Redesigning a nanobody against a SWIM-type domain protein

The target is a SWIM-type domain-containing protein from Frigoriglobus tundricola, possibly a single domain of it.

Target sequence: MSATFTGVLPARKSSKHSAIQWRPVTDDTHVAGVLTIHTDRASVAYTVSEFPTDWPGRGFLLAKETAGTEPESERYSVFCAAAGPWGDTCDCKGFTYKATCKHVDAVRALVGNAWL

Starting nanobody, numbered sequentially rather than by an antibody scheme: QVQLQESGGGLVEAGGSLRLSCLGSGLISSFARMGWFRQAPGKEREFVASIRVRGDSTNYADSVKGRFTISRDNAKNTVYLQMSSLKPEDTAVYYCAGLGLRLRSVWGQGTQVTVSS

Predicted starting complex, target first:
């Protein structure tokens, strides 16, 4: 059974309202579901996988469903630190520069709603 | 690969201060975050503090907020933990760690901190 959940991300100074869609996958031991992030400029879908980390928290791999010829540049590792959003990280360019990004915000929304 | 080496541990009286240092054998800018963890005898390793290597964002465990300060000096390739108002409950082996891409961690060997009452 597949369901779709929807949510809205916090507004940021550099972006307008963002929305997410989450479609859980229950028959794959590695992929937890598909996350779609909608912004003013684009809608991008990612497969989301969880994997263990040594640091207290949860680690996720977001891979674009339509990855091009450079698959590693189309994947982002997101760390959600235990006990809240402090200490979170993403290896995308936006997070590297601004210490915030849509990927962290989206995964936090999924975790906060217990969809992950 | 980058190796991490802690220093600055020792014996200190309750209420005292210590500064721990974590020196990298290679550029610590290769980590997204660096941090300090500790493990007391018979307990699980617990998070103490972390810092973004490219910025000033810091995080602390509730048990150390207001007493411990994490900082970095990229020119010296070093991360510090300034500990003050130490309590016997802070007695542990303190580990420096770096969180790299794809969430691979590098750990130091640890330095003992003992707080006497």
């Amino acid at each position: 059974m597949s369901a779709t959940f929807t949510g809205v991300l916090p507004a940021r100074k550099s972006s307008k309202h963002s929305a997410i869609q989450w479609r859980p996958v229950t028959d794959d031991t590695h992929v937890a579901g598909v996350l779609t992030i909608h912004t003013d400029r684009a809608s991008v879908a990612y497969t989301v996988s969880e994997f263990p980390t040594d640091w207290p928290g949860r680690g996720f791999l977001l891979a674009k469903e339509t990855a091009g010829t450079e698959p590693e540049s189309e994947r982002y590792s997101v760390f959600c630190a235990a006990a809240g959003p402090w200490g979170d990280t993403c290896d995308c360019k936006g997070f590297t520069y601004k210490a915030t990004c849509k990927h962290v915000d989206a995964v936090r929304a999924l975790v906060g709603n217990a969809w992950l | 690969q980058v190796q991490l080496q802690e220093s600055g541990g020792g014996l200190v009286e309750a209420g005292g201060s210590l500064r721990l240092s974590c020196l990298g054998s290679g550029l610590i800018s290769s980590f997204a975050r660096m941090g300090w963890f500790r493990q007391a005898p018979g307990k699980e390793r617990e998070f103490v503090a972390s810092i973004r290597v490219r910025g000033d964002s810091t995080n602390y465990a509730d048990s150390v907020k207001g007493r411990f300060t994490i900082s970095r000096d990229n020119a010296k390739n070093t991360v510090y933990l300034q500990m003050s108002s130490l309590k016997p409950e802070d007695t542990a082996v303190y580990y420096c760690a770096g969180l790299g891409l794809r969430l691979r961690s590098v750990w130091g060997q640890g330095t003992q901190v003992t707080v006497s009452s």

All structures and binding changes here come from a model's prediction for each variant, not from measurement.

Problem: The binder's R33, in CDR1, touches the target's W55, G87 and T89. What is the predicted effect of R33->V on binding?

Solution: Positive. V33 keeps only the W55 contact, while the binder's R52 leaves the target's A99 and gains hydrogen bonds to the backbone of W86 and D88. A short, nonpolar valine probably suits the tryptophan and leaves room for R52 to settle nearby. This variant becomes the baseline, the design that further swaps are made on and compared with.

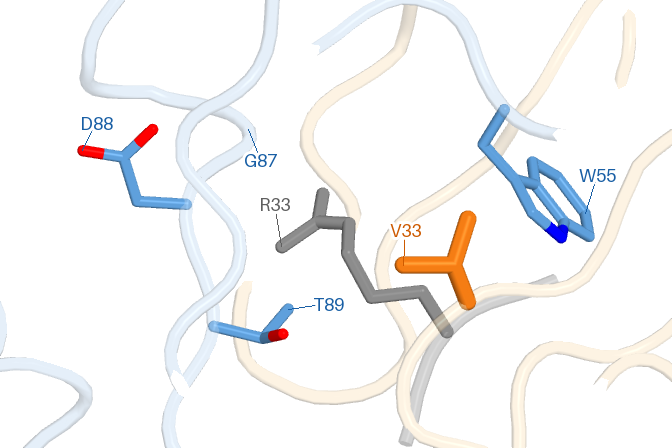
R33->V beside the target's W55, G87, D88 and T89, with the old side chain in gray, the new one in orange and target residues in blue. The close-ups each come from a single predicted structure, whose polar contacts are dashed; the text follows the consensus of the predictions, so the two can differ.

Problem: The binder's R52, in CDR2, hydrogen-bonds to the backbone of the target's W86 and D88 and lies against G87 and T89. True or false: the R52->Q variant is expected to outperform the baseline.

Solution: False, the two are predicted to tie. Q52 touches only G87, and the binder's S57 loses its hydrogen bond to W86, though its F37 gains contact with the target's D54. The arginine's hydrogen bonds seem to be worth less than they look. The baseline keeps R52.

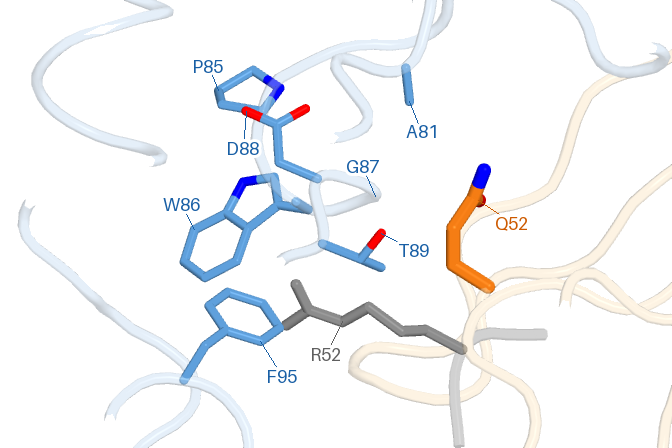
R52->Q with the target's W86, G87, D88, T89 and F95.

Problem: In CDR3, the binder's L103 rests against the target's F51, T53, G59, S77 and F79. Would you tell me whether the L103->P variant is predicted to bind more tightly or more loosely than the baseline?

Solution: Far more loosely, and the model cannot place it on the target with confidence. Proline lacks leucine's reach and restricts the backbone, so it may both uncover this partly aromatic patch and bend the loop. L103 stays.

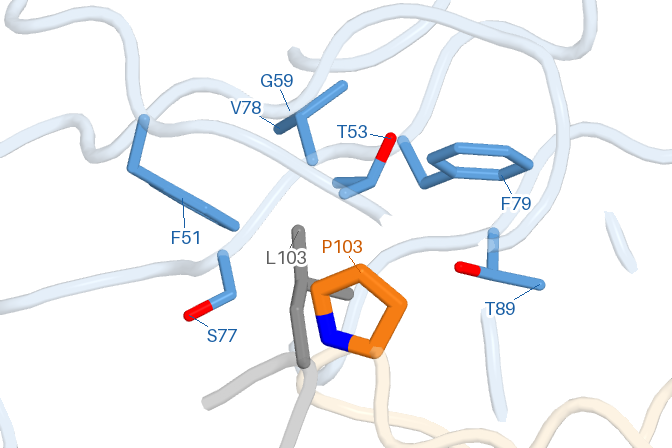
L103->P with the target's F51, T53, G59, S77 and F79.

Problem: The binder's S57, in CDR2, touches the target's W86 and hydrogen-bonds to its backbone. Does S57->G favour predicted binding or disfavour it?

Solution: Disfavours it. G57 has no consistent contact with the target, and the binder's S105 loses its hydrogen bond to the target's D54. The hydrogen bond to W86 also vanished with R52->Q at no clear cost, so the likelier causes are the lost packing and a more flexible loop. The swap is dropped.

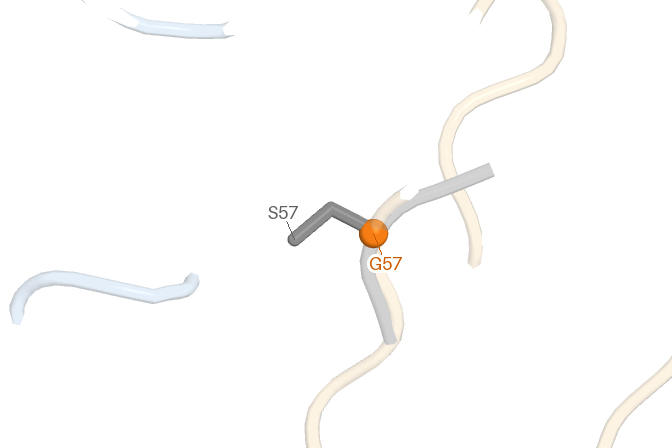
S57->G with the old binder laid onto the new pose and no target residue close enough to be drawn.

Problem: The binder's L99, in CDR3, sits against the target's W55 and F79. Classify the effect of L99->P on predicted affinity: enhancing, neutral or detrimental?

Solution: Strongly detrimental, with no reliable docking arrangement. Leucine is a natural partner for these aromatic rings. Proline probably fills the space poorly, and with no backbone NH it may also disturb the shape of CDR3. The baseline retains L99.

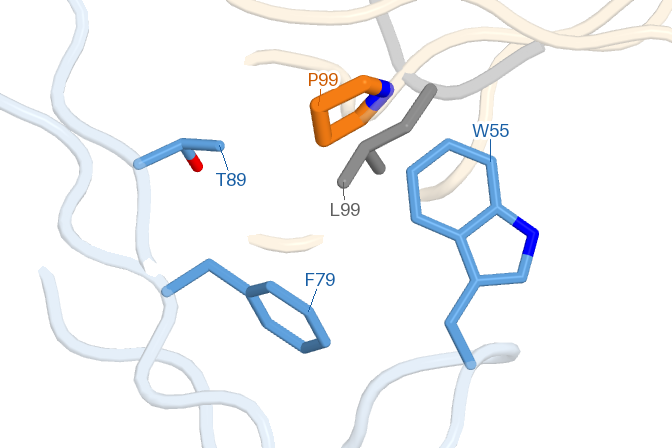
L99->P with the target's W55, F79 and T89.

Problem: The binder's S50, in CDR2, also contacts the target's W55. True or false: the S50->V variant is predicted to bind less tightly than the baseline.

Solution: True, much less tightly, and its position on the target is uncertain. Valine might seem a good neighbour for tryptophan, but it is branched and bulkier than serine, and there may be no room for it here. It is not carried forward.

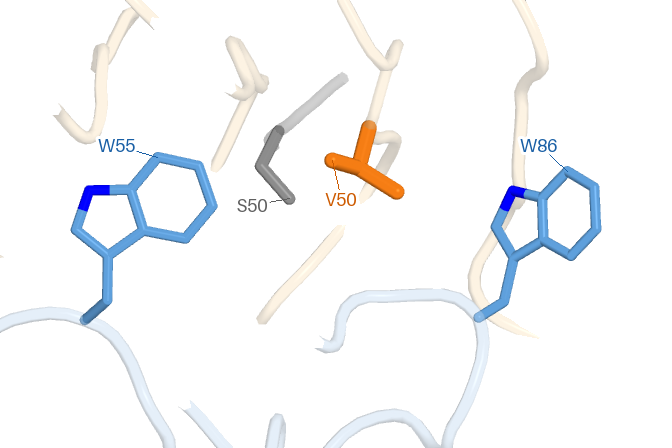
S50->V with the target's W55 and W86.

Problem: S50->N puts a polar amide in place of that same binder serine beside the target's W55. What is its predicted effect on binding?

Solution: Negative, and heavily so. Again no trustworthy complex emerges. Since a polar and a nonpolar replacement fare alike, their extra size is a more plausible cause than their polarity. S50 remains.

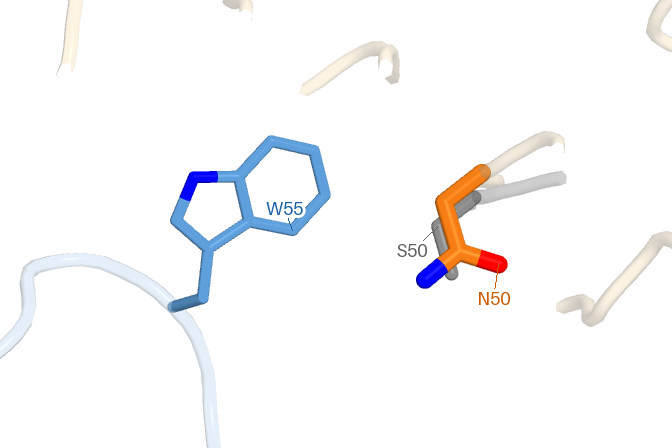
S50->N with the target's W55.

Problem: The binder's S105, in CDR3, lies against the target's D54 and hydrogen-bonds to D54 and W55. True or false: the S105->L variant is expected to outperform the baseline.

Solution: False, it is predicted to underperform by a wide margin, without a dependable binding mode. Leucine's side chain cannot form hydrogen bonds, and it would bring greasy bulk up to a charged aspartate. Either could account for the drop, and the baseline is unchanged.

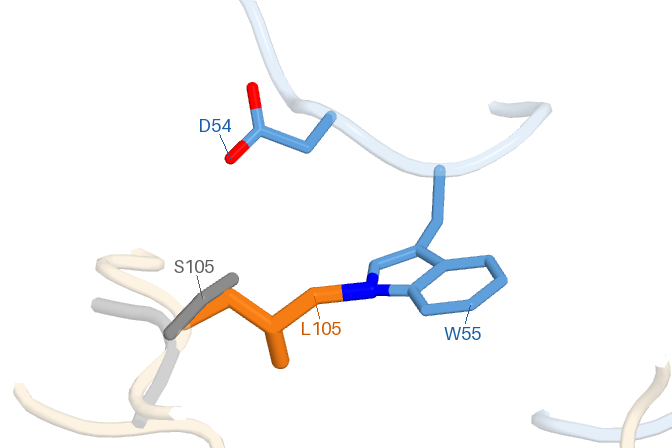
S105->L with the target's D54 and W55.

Problem: S105->G removes the binder side chain that meets the target's D54 and W55. Could you tell me whether this variant is predicted to bind more tightly or more loosely than the baseline?

Solution: Much more loosely, and the model cannot settle on a placement. Glycine adds no bulk, so crowding cannot be the whole story at this position. The serine hydroxyl itself probably matters, although glycine's flexibility may contribute. S105 is kept.

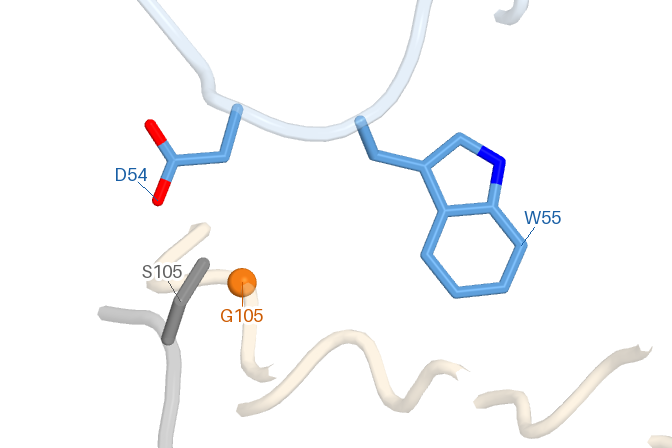
S105->G with the target's D54 and W55.

Problem: The binder's R54, in CDR2, hydrogen-bonds to the backbone of the target's T96 and Y97. Does R54->F favour predicted binding or disfavour it?

Solution: Disfavours it. F54 touches only T96. Elsewhere the binder loses S50's contact with W55, S57's hydrogen bond to W86 and S105's hydrogen bond to D54. These scattered losses suggest that the broad, rigid ring fits awkwardly and shifts the nanobody. The swap is set aside.

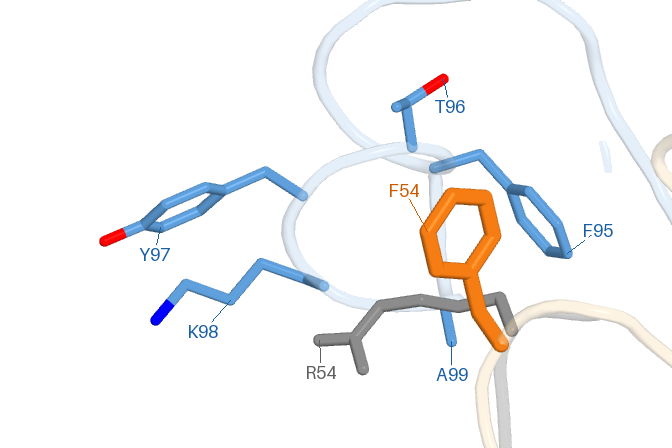
R54->F with the target's F95, T96, Y97, K98 and A99.

Problem: The binder's R102, in CDR3, forms a salt bridge with the target's E72 and lies near the like-charged R75. Is R102->V enhancing, neutral or detrimental for predicted affinity?

Solution: Severely detrimental, leaving no credible pose to inspect. Valine cannot make the salt bridge, but it is also short and branches right next to the backbone, which may not suit this loop. This variant alone cannot separate charge from shape. R102 stays.

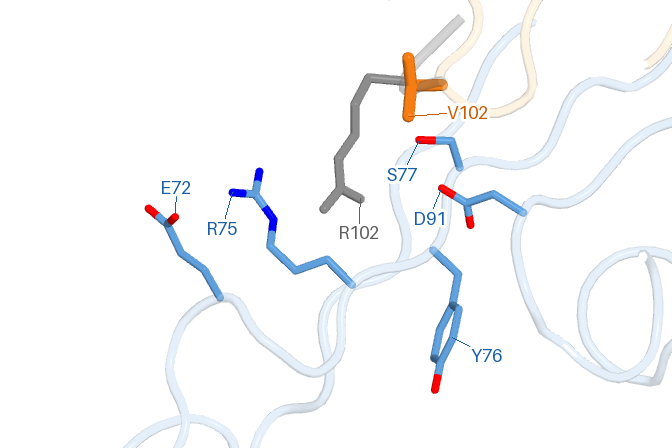
R102->V with the target's E72, R75, Y76, S77 and D91.

Problem: R54->I replaces the binder arginine that hydrogen-bonds to the backbone of the target's T96 and Y97. True or false: this variant is predicted to bind less tightly than the baseline.

Solution: False; it is predicted to bind far more tightly. I54 nestles against the target's F95, T96 and A99, and the binder's F37 gains contact with D54. Close nonpolar packing apparently outweighs the lost hydrogen bonds. Phenylalanine is nonpolar too and fared worse than arginine, so isoleucine's compact shape is probably what counts. R33->V/R54->I is the new baseline.

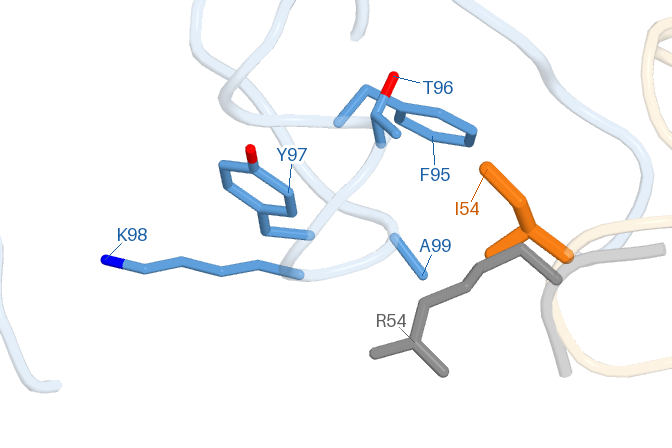
R54->I with the target's F95, T96, Y97, K98 and A99.

Problem: The binder's N59, in CDR2, touches the target's A83. What is the predicted effect of N59->I on binding?

Solution: Positive. I59 touches the same alanine, while the binder's F37 loses contact with D54 and its I54 with F95. The contacts do not explain the gain, though a hydrocarbon side chain may suit alanine's methyl group better than an amide does. The swap joins the baseline.

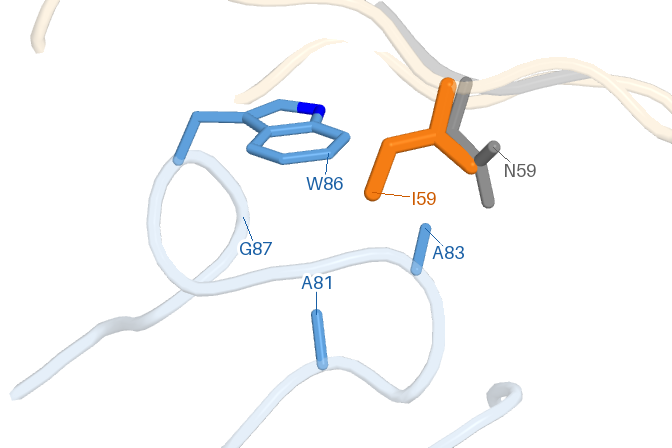
N59->I with the target's A81, A83, W86 and G87.

Problem: S50->K puts a long, positively charged side chain where the binder's serine touches the target's W55. True or false: this variant is expected to outperform the baseline.

Solution: False, it is predicted to fall far behind, and its docking is uncertain. Lysine can pair well with an aromatic ring when it has space. Here it follows valine and asparagine, which strengthens the inference that the site is too cramped for anything larger than serine. The baseline stands.

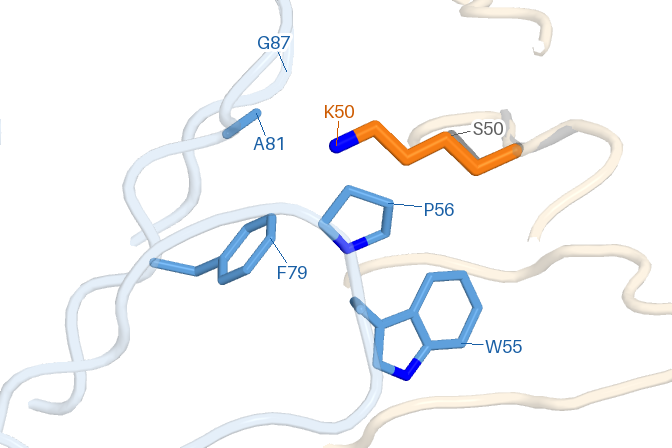
S50->K with the variant laid onto the earlier design's pose, beside the target's W55, P56, F79, A81 and G87.

Problem: The binder's S105 still hydrogen-bonds to the target's D54 and W55. Would you say whether the S105->R variant is predicted to bind more tightly or more loosely than the baseline?

Solution: Far more loosely. R105 touches both residues and forms a salt bridge with D54, and the backbone of the binder's R102 gains a hydrogen bond to the target's S77, but serine's hydrogen bonds are gone. Taken with leucine and glycine, this suggests that the site needs a small, precisely placed hydroxyl, for which an opposite charge is no substitute. S105 is retained.

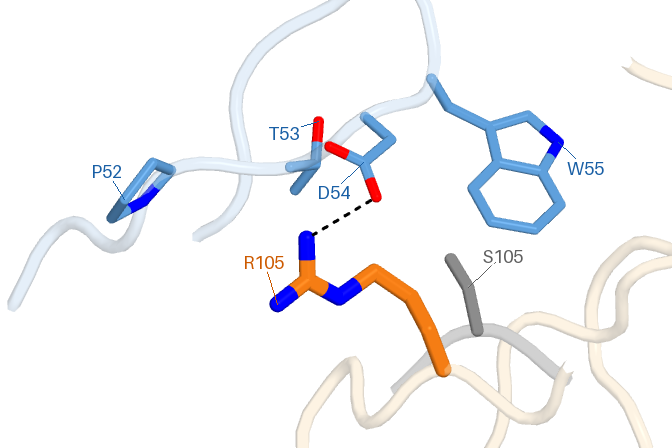
S105->R with the target's P52, T53, D54 and W55.

Problem: The binder's R102 forms a salt bridge with the target's E72. Does R102->L favour predicted binding or disfavour it?

Solution: Neither, it seems. L102 gives up the salt bridge and only grazes the target's F51 and S77, so the charge pair appears dispensable. Valine's poor showing may instead reflect its shorter reach or its branching near the backbone, although it was tried on an earlier baseline. R102 is left in place.

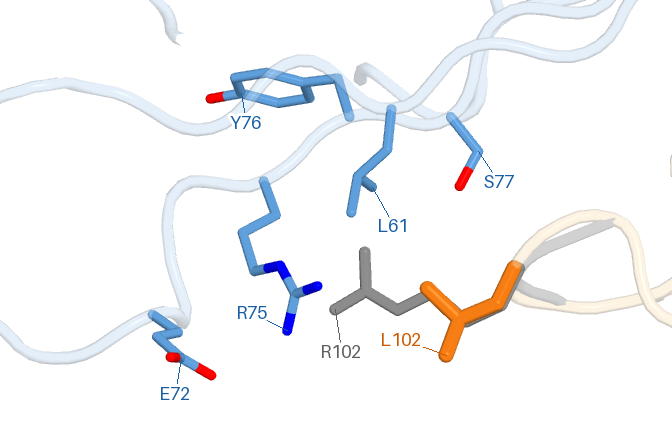
R102->L with the target's L61, E72, R75, Y76 and S77.

The best design overall is R33->V/R54->I/N59->I. It has a confidently modelled interface and is predicted to bind far better than the starting nanobody.

Final sequence: QVQLQESGGGLVEAGGSLRLSCLGSGLISSFAVMGWFRQAPGKEREFVASIRVIGDSTIYADSVKGRFTISRDNAKNTVYLQMSSLKPEDTAVYYCAGLGLRLRSVWGQGTQVTVSS

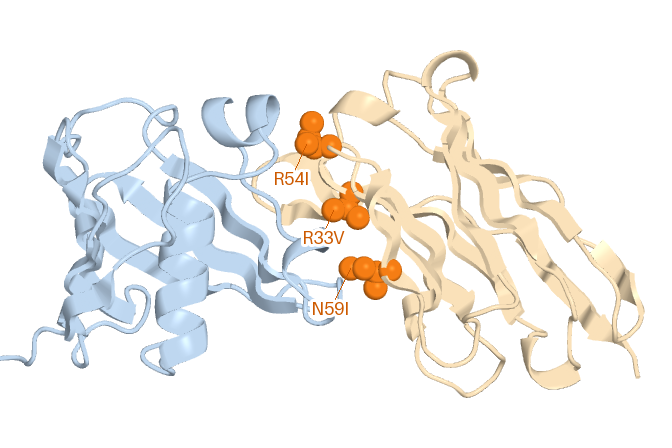
The whole final complex, with the target in pale blue, the binder in pale orange and the side chains that differ from the start as orange spheres.

What does this target want from a binder? The predictions favour a close fit around its loop residue W55, which is surrounded by the binder's V33, F37, S50, A97, L99 and S105. They favour valine over arginine at binder position 33, a side chain as small as serine at 50, and a serine hydroxyl at 105 to hydrogen-bond with the target's D54 and W55. Leucines at binder positions 99 and 103 cover the target's strands around G59, S77 and F79, though they were compared only with proline.

In CDR2, the predictions favour compact nonpolar side chains at 54, against the target's T96 and A99, and at 59, against A83, with serine kept at 57 beside W86. The binder's arginines look less essential, since glutamine at 52 and leucine at 102 each leave predicted binding about the same.

The predictions argue against added bulk at binder position 50, proline at 99 or 103, glycine at 57, phenylalanine at 54, valine at 102, and any of the tested replacements for S105. On this surface, the fit of a side chain appears to count for more than an added salt bridge.